Designing a nanobody against a uracil-DNA glycosylase-like protein

How does a binder grip a surface made largely of loops, where acidic side chains and exposed backbone lie among threonines, a proline and a methionine? Polar groups that give up water need new partners, while nonpolar ones need a close fit. This is the problem posed by a site on a uracil-DNA glycosylase-like domain-containing protein from Sphingobacterium.

Target sequence: MRKKSFLPLVNSTTEILILGSLPGDKSLAENEYYAHPQNRFWKVITNLFNAPEQTNYTEKIDLLLKNNIGLWDVCAEASRPGSMDLAIQNEVPNPIDELLQTFPTITQIIFNGQKAYSLYLKHFNKREDIMYRCLPSTSPANAKSNLENLIQHWRIIISD

Starting nanobody: QVQLVESGGGLVQPGGSLRLSCVASGFTISDSSTRYMGWFRQAPGKEREGLSRISIRDDGTTSYSDSVKGRFTISRDNAKNTVYLQMNSLKPEDTAVYYCARVAYDESRERLRRYWGQGTQVTVSS

This is the structural model for those sequences.
């Protein structure tokens, strides 16, 4: 079954673009980034920006955008039996180079997990004017990182 | 110390042109730590938005926001340590304070650091 990613969440002040590989099945079903209740992404974000952990998705998106952080995925579509990133096959990448041309404020790309990074390197060349970082995946499939560990590694998204 | 000083702003009629200059001091714009130079603007009551950038480490790759693409051109003159923004076909919506920016890697903090100029006012009005 072919699975399709969401539109990018970016604006004219976005400085950091966070890329996943392809949305999980729960996220696709809810039409929301990182919707799986055991994905720690939103817990990490609300902790880092000292925001109440609210269930309202619109407020979560506003929190990211006001802190100059955008979201997308490397894959525009792909085949994935199940929800595991390791199962991703026959991917078509999103037009990330075109996004970077349109949003000149983006200076960093942060990969949520190694699969997103590997897929990026497969389809795109790194730019010398972009800083690239791969952070531990917030997915529940990443059993090696607990919430406190993720918060520590993801702290680099906070502005100095 | 790093300083960026913008000049070239002022009052101009719709459809007119201005050329902004940003003179850098305390660093050379072509040095290895600088990732790009860019232009931003901020209208009253709005967030500072990015307009354009010129990559220092690549072949001078440029990027433009949709709001200015085709009307504005970023360029640099390394000998004068200066970055320019040529603004053509100006509209009242372009009225803002325009800021030059340098983005560079700070190895001691392992982070990008942004340096801002003081800004120069551009007013597009009949």
């Amino acid at each position: 079954m072919r699975k399709k990613s969401f539109l990018p969440l970016v604006n004219s002040t976005t400085e950091i673009l966070i890329l996943g590989s392809l949305p999980g099945d729960k996220s696709l079903a809810e039409n929301e980034y990182y919707a799986h209740p055991q994905n720690r992404f939103w817990k990490v974000i609300t902790n880092l920006f000292n925001a109440p952990e609210q269930t309202n998705y619109t407020e979560k998106i506003d929190l990211l955008l006001k802190n100059n952080i955008g979201l997308w995925d490397v894959c525009a579509e792909a085949s994935r039996p199940g929800s595991m990133d390791l199962a991703i096959q026959n991917e078509v990448p999103n037009p990330i180079d075109e996004l970077l041309q349109t949003f000149p404020t983006i200076t960093q790309i942060i990969f949520n997990g190694q699969k997103a990074y590997s897929l990026y390197l497969k389809h795109f060349n790194k730019r010398e004017d972009i800083m690239y970082r791969c952070l531990p995946s917030t997915s529940p499939a990443n059993a090696k990182s607990n919430l406190e560990n993720l918060i520590q590694h993801w702290r680099i998204i906070i502005s100095d | 110390q790093v300083q960026l000083v913008e000049s070239g702003g002022g009052l101009v009629q719709p459809g007119g042109s201005l050329r902004l200059s940003c003179v850098a001091s305390g660093f050379t714009i072509s040095d290895s730590s600088t990732r790009y130079m860019g232009w931003f603007r901020q209208a009253p009551g709005k967030e500072r938005e990015g307009l354009s950038r010129i990559s220092i480490r690549d072949d001078g790759t440029t990027s433009y926001s949709d709001s200015v693409k085709g009307r504005f051109t970023i360029s640099r003159d390394n000998a004068k340590n200066t970055v320019y923004l040529q603004m053509n076909s100006l509209k009242p919506e372009d009225t803002a304070v325009y800021y030059c920016a340098r983005v560079a890697y700070d190895e001691s903090r392992e982070r990008l650091r942004r340096y801002w100029g003081q800004g120069t006012q551009v007013t597009v009005s009949s």

All structures and binding effects here are computed, and none has been tested experimentally. Numbering runs sequentially along each chain, without an antibody scheme. Every substitution is in the binder, and each variant is built from and compared with the baseline, the best design so far.

Q: What do R57H, R111Y and R114K do to the binder's affinity?

A: They lower predicted affinity sharply. In the baseline, these arginines form salt bridges with target E128, D160 and E15, respectively, and R111 also hydrogen-bonds to target backbone. The variant has no reliable pose. Lost charge pairing may be responsible, but no one substitution can be blamed.

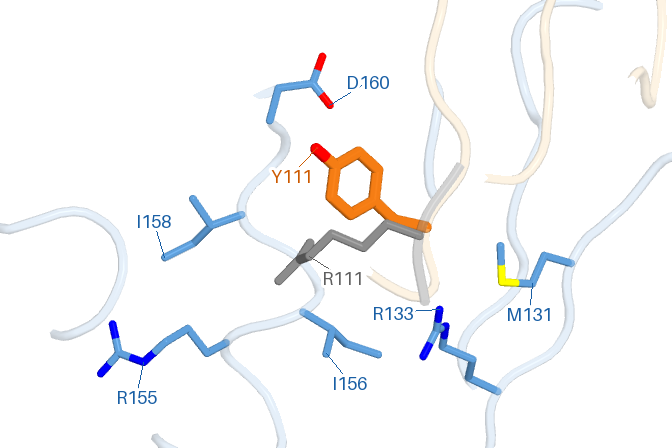
R111Y near target I156, I158 and D160, with the old side chain gray, the new one orange and target residues blue. Dashes in these pictures mark polar contacts in a single prediction; the text goes by what most predictions agree on, which may be fewer bonds.

Q: Is the R35S, R57K, R111Y variant predicted to bind more strongly?

A: No, it appears far weaker and cannot be placed with confidence. Binder R35 in CDR1 only grazes the target, and K57 keeps its positive charge. Suspicion therefore falls on replacing R111 in CDR3 again, though that change is not isolated.

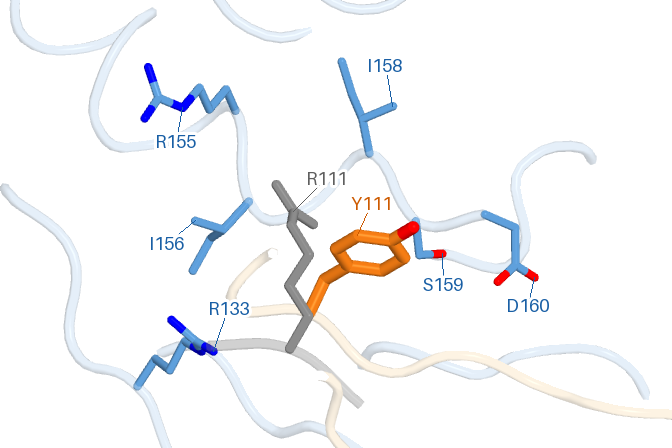
R111Y beside target I158, S159 and D160.

Q: Where does the R53M, R109H variant stand relative to the baseline?

A: Far behind in predicted binding, with no dependable pose. Binder R109 merely brushes target D160, but R53 in CDR2 pairs with target D129 and hydrogen-bonds to the backbone of P104 and I106. Methionine cannot supply that chemistry, which may explain the loss.

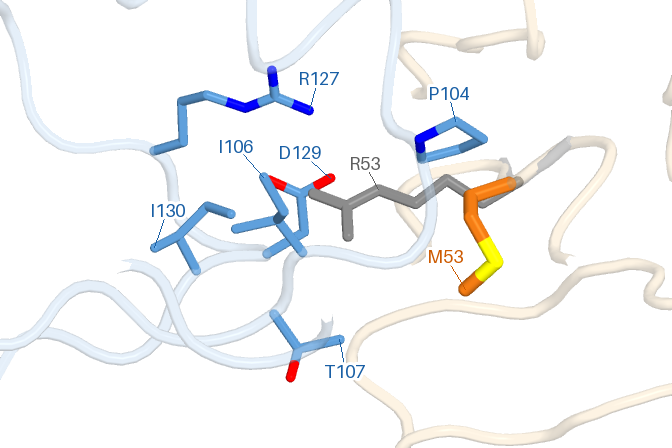
R53M laid onto the earlier pose, near target P104, I106 and D129.

Q: What do D59G, E110G and R114F do to affinity?

A: Modelled affinity falls steeply, and the docking becomes uncertain. Binder D59 has no steady contact, E110 bonds through its backbone to target R133, and R114 pairs with target E15. The glycines may loosen their loops, while phenylalanine removes a charge.

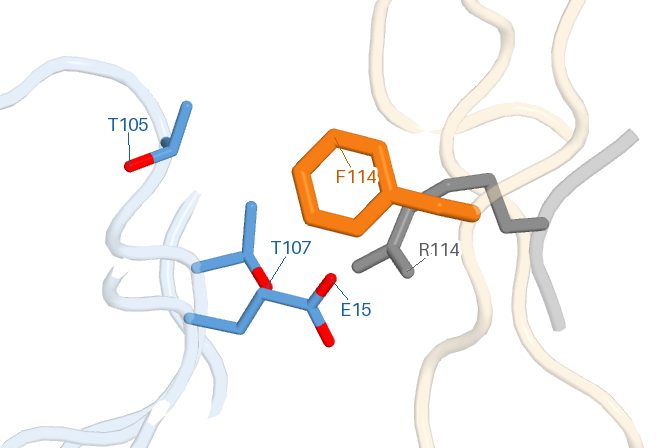
R114F near target E15, T105 and T107.

Q: Is the Y36W variant predicted to bind more strongly?

A: Yes, and it becomes the baseline. Both rings at this CDR1 position rest against target T107. The larger tryptophan may cover it better, although the unchanged partner leaves the reason open.

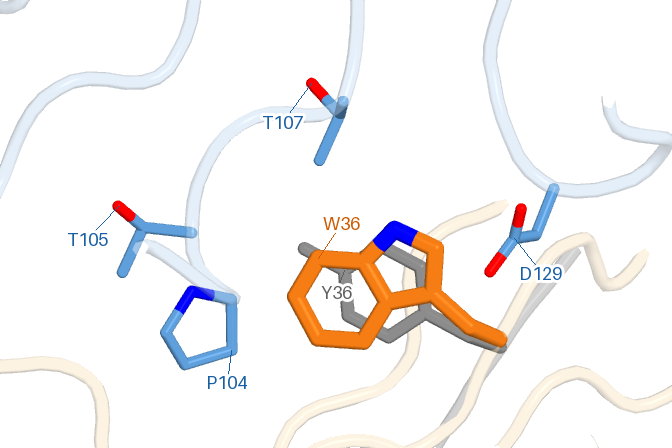
Y36W beside target T107 and D129.

Q: Where does L112P stand against the baseline?

A: Far behind in predicted binding. Proline in CDR3 keeps leucine's contacts with target T107 and M131 and adds Q108. However, binder W36 leaves T107 and binder R111 loses target I156. Proline's restricted backbone may disturb the surrounding fit.

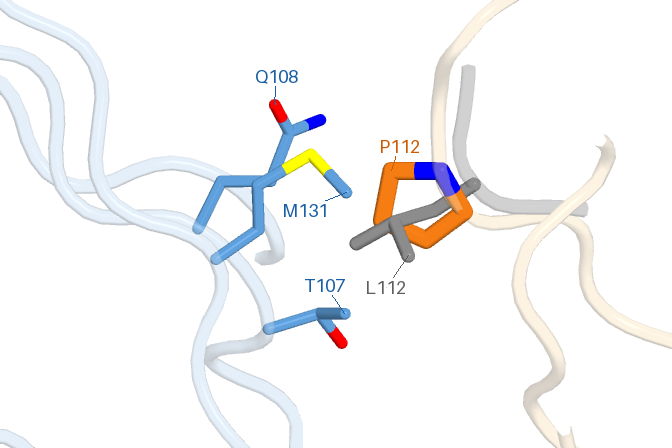
L112P with target T107, Q108 and M131.

Q: What do V103L, A104W and R114Y do to affinity?

A: They greatly reduce computed affinity, leaving no trustworthy pose. In the baseline's CDR3, V103 touches target T107, A104 has no lasting contact, and R114 pairs with target E15. Added bulk and lost charge could both contribute.

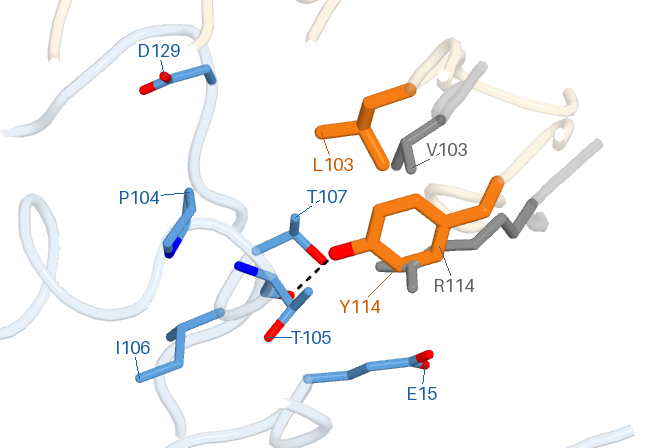
R114Y and V103L near target E15, T105 and T107.

Q: Is the S55A, R114F variant expected to bind more strongly?

A: No, much more weakly, and its placement is unresolved. Binder S55 in CDR2 lies against target D129, and R114 pairs with target E15. Removing polar partners from both acids is a plausible cause.

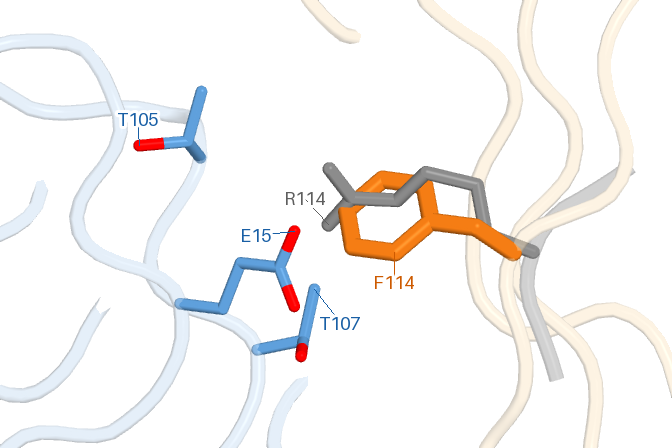
R114F with target E15, T105 and T107.

Q: Where does the W36S, R114I variant stand?

A: Ahead in predicted binding, so both substitutions carry forward. The pose shifts, and position 36 trades packing on target T107 for a hydrogen bond to D129. Binder I114 gives up the E15 salt bridge and nestles against target T105 and T107, whose methyl groups suit a nonpolar neighbour. That bridge is evidently dispensable in this arrangement, though neither substitution earns sole credit.

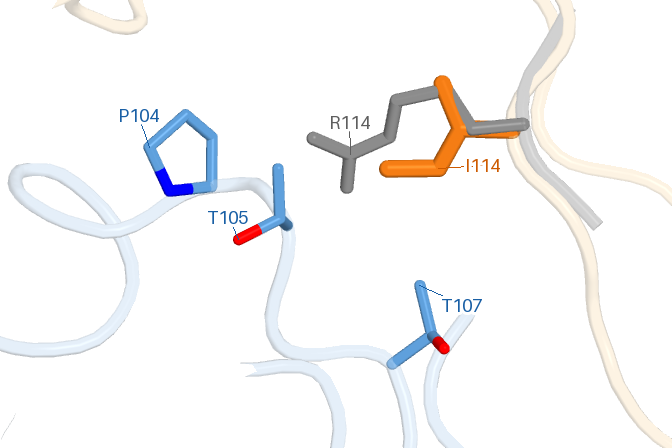
R114I near target T105 and T107, with the old binder laid onto the new pose.

Q: What do R35V, R53K and Y105W do to affinity?

A: Predicted affinity drops a long way. Binder K53 retains the salt bridge to target D129, and W105 still meets target M131. But V35 loses arginine's hydrogen bond to the target E128 backbone, and binder S36 lets go of D129. These losses may outweigh a new bridge from binder R109 to target D160.

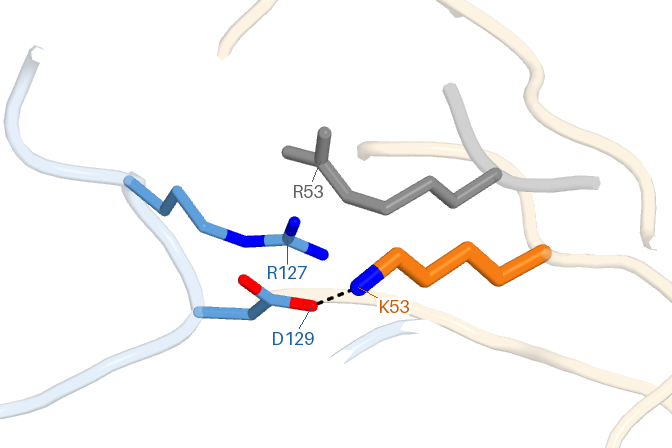
R53K beside target R127 and D129.

Q: Is the R35Y, D58T, Y105R variant predicted to bind more strongly?

A: No, far more weakly. The pose moves, and binder positions 35 and 58 lose their hydrogen bonds with target E128. Binder R105 still touches target M131 but brings positive charge close to target R133, suggesting repulsion.

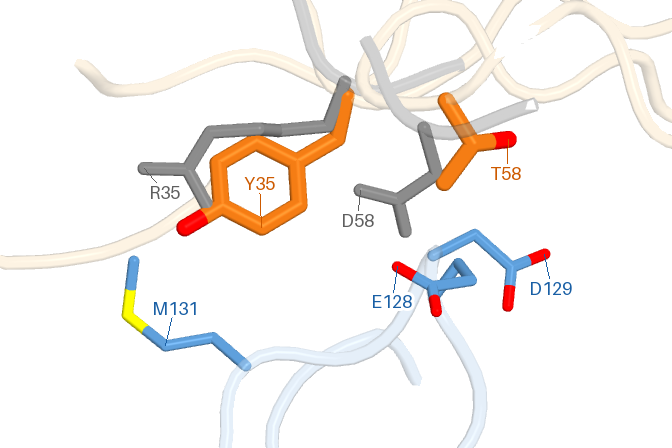
R35Y and D58T near target E128, D129 and M131, with the old binder laid onto the new pose.

Q: Where does the S36R, R109Q, L112V variant stand?

A: Far behind in modelled binding, without a credible pose. Binder R109 hardly reaches the target, whereas S36 hydrogen-bonds to target D129 and L112 lies along D129, I130 and M131. Arginine may not fit where serine does, and valine may fall short of leucine's reach.

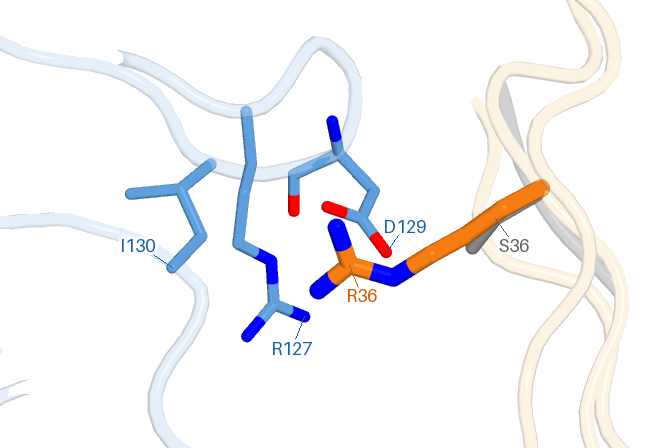
S36R laid onto the earlier pose, near target R127, D129 and I130.

Q: What do R35Y and D58H do to affinity?

A: Nothing meaningful; predicted affinity holds steady, and the baseline stays. Both positions lose hydrogen bonds with target E128. In a shifted pose, Y35 lies along target D129 to M131, and H58 meets target R127 and D129. New packing and the removal of an acid beside E128 may offset the losses.

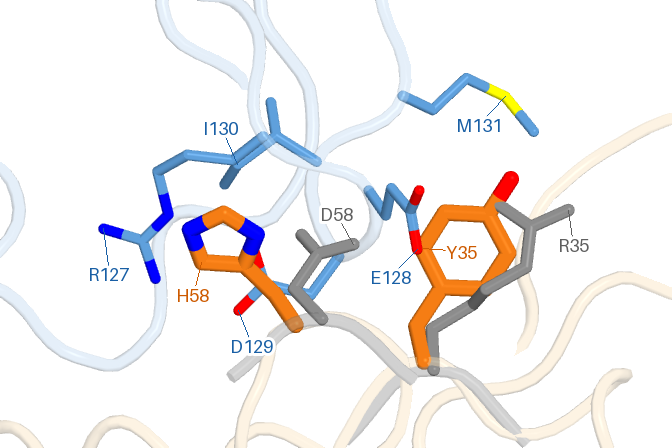
R35Y and D58H along target R127 to M131, with the old binder laid onto the new pose.

Q: Is the S36F variant predicted to bind more strongly?

A: No, it appears far weaker, with no settled pose. Phenylalanine cannot keep serine's hydrogen bond to target D129. Since tyrosine and tryptophan are accommodated here in earlier designs, the penalty may reflect this baseline's shifted pose or phenylalanine's lack of a polar group.

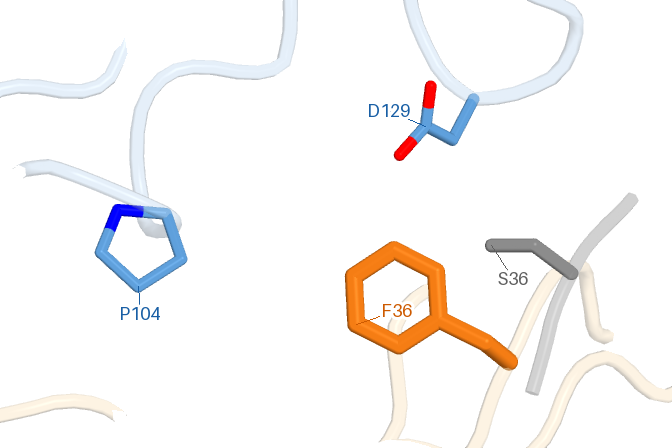
S36F near target P104 and D129.

Q: Where does the R53G, R57W, Y105R variant stand?

A: Far behind in computed binding, and it cannot be reliably positioned. Glycine removes the salt bridge to target D129, tryptophan adds bulk where binder backbone bonds to target E128, and arginine replaces the ring against target M131. Their effects cannot be separated.

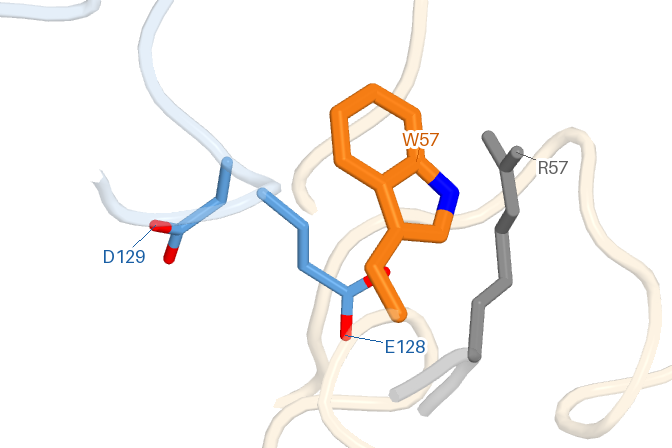
R57W laid onto the earlier pose, beside target E128 and D129.

Q: What do T28S, R57K and I114R do to affinity?

A: They raise predicted affinity, and all enter the baseline. The restored R114 exchanges isoleucine's packing for a salt bridge with target E15 and a hydrogen bond to the T105 backbone. Binder K57 leans on target E128 in place of a backbone hydrogen bond, while position 28 still has no steady contact. As the pose shifts, binder S36 loses its bond to target D129, but framework F40 and G50 regain target T105 and S12. The gain belongs to the combination.

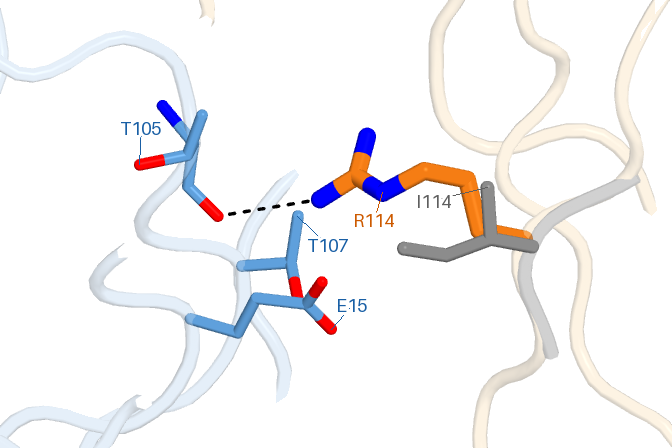
I114R near target E15, T105 and T107, with the old binder laid onto the new pose.

Q: Is the R114Y variant predicted to bind more strongly?

A: No, it appears weaker, so arginine stays. Tyrosine keeps the hydrogen bond to the target T105 backbone and touches E15 and T107, but forms no salt bridge. This lone substitution suggests that charge pairing with E15 helps in this pose.

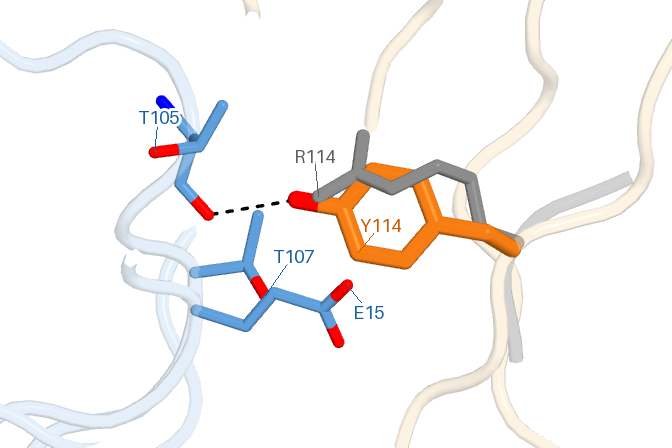
R114Y beside target E15, T105 and T107.

The best design overall carries T28S, Y36S and R57K, and is predicted to bind far better than the start, with a confidently modelled interface. Its contacts resemble the starting ones and do not readily explain so large a gain.

Final sequence: QVQLVESGGGLVQPGGSLRLSCVASGFSISDSSTRSMGWFRQAPGKEREGLSRISIKDDGTTSYSDSVKGRFTISRDNAKNTVYLQMNSLKPEDTAVYYCARVAYDESRERLRRYWGQGTQVTVSS

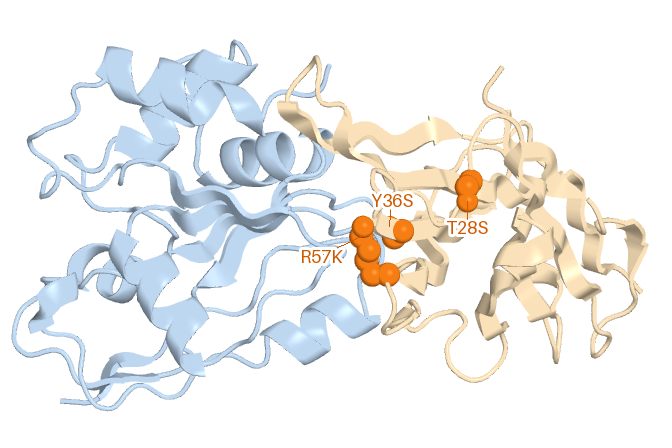
The final complex, with the target pale blue, the binder pale orange and side chains that differ from the start as orange spheres.

The predictions favor a binder that meets this target's acids with positive side chains that can also bond to its backbone. Binder R53 serves target D129, P104 and I106, R111 serves D160 and I158, and R114 serves E15 and T105. Binder R109 also pairs with D160, and K57 rests against target E128. Binder V103, Y105 and L112 provide nonpolar or aromatic cover for target T107 and M131. The framework contributes F40 against target T105, plus backbone hydrogen bonds from G50 and Y64 to target S12 and Q101.

Preferences at binder positions 36 and 114 appear to depend on the pose, with serine and arginine in the best design. Single substitutions argue against proline at 112, tyrosine in place of R114, and phenylalanine at 36 alongside I114. Less directly, the combined variants argue against replacing R53 or R111, or placing a positive charge at binder position 105 next to target R133.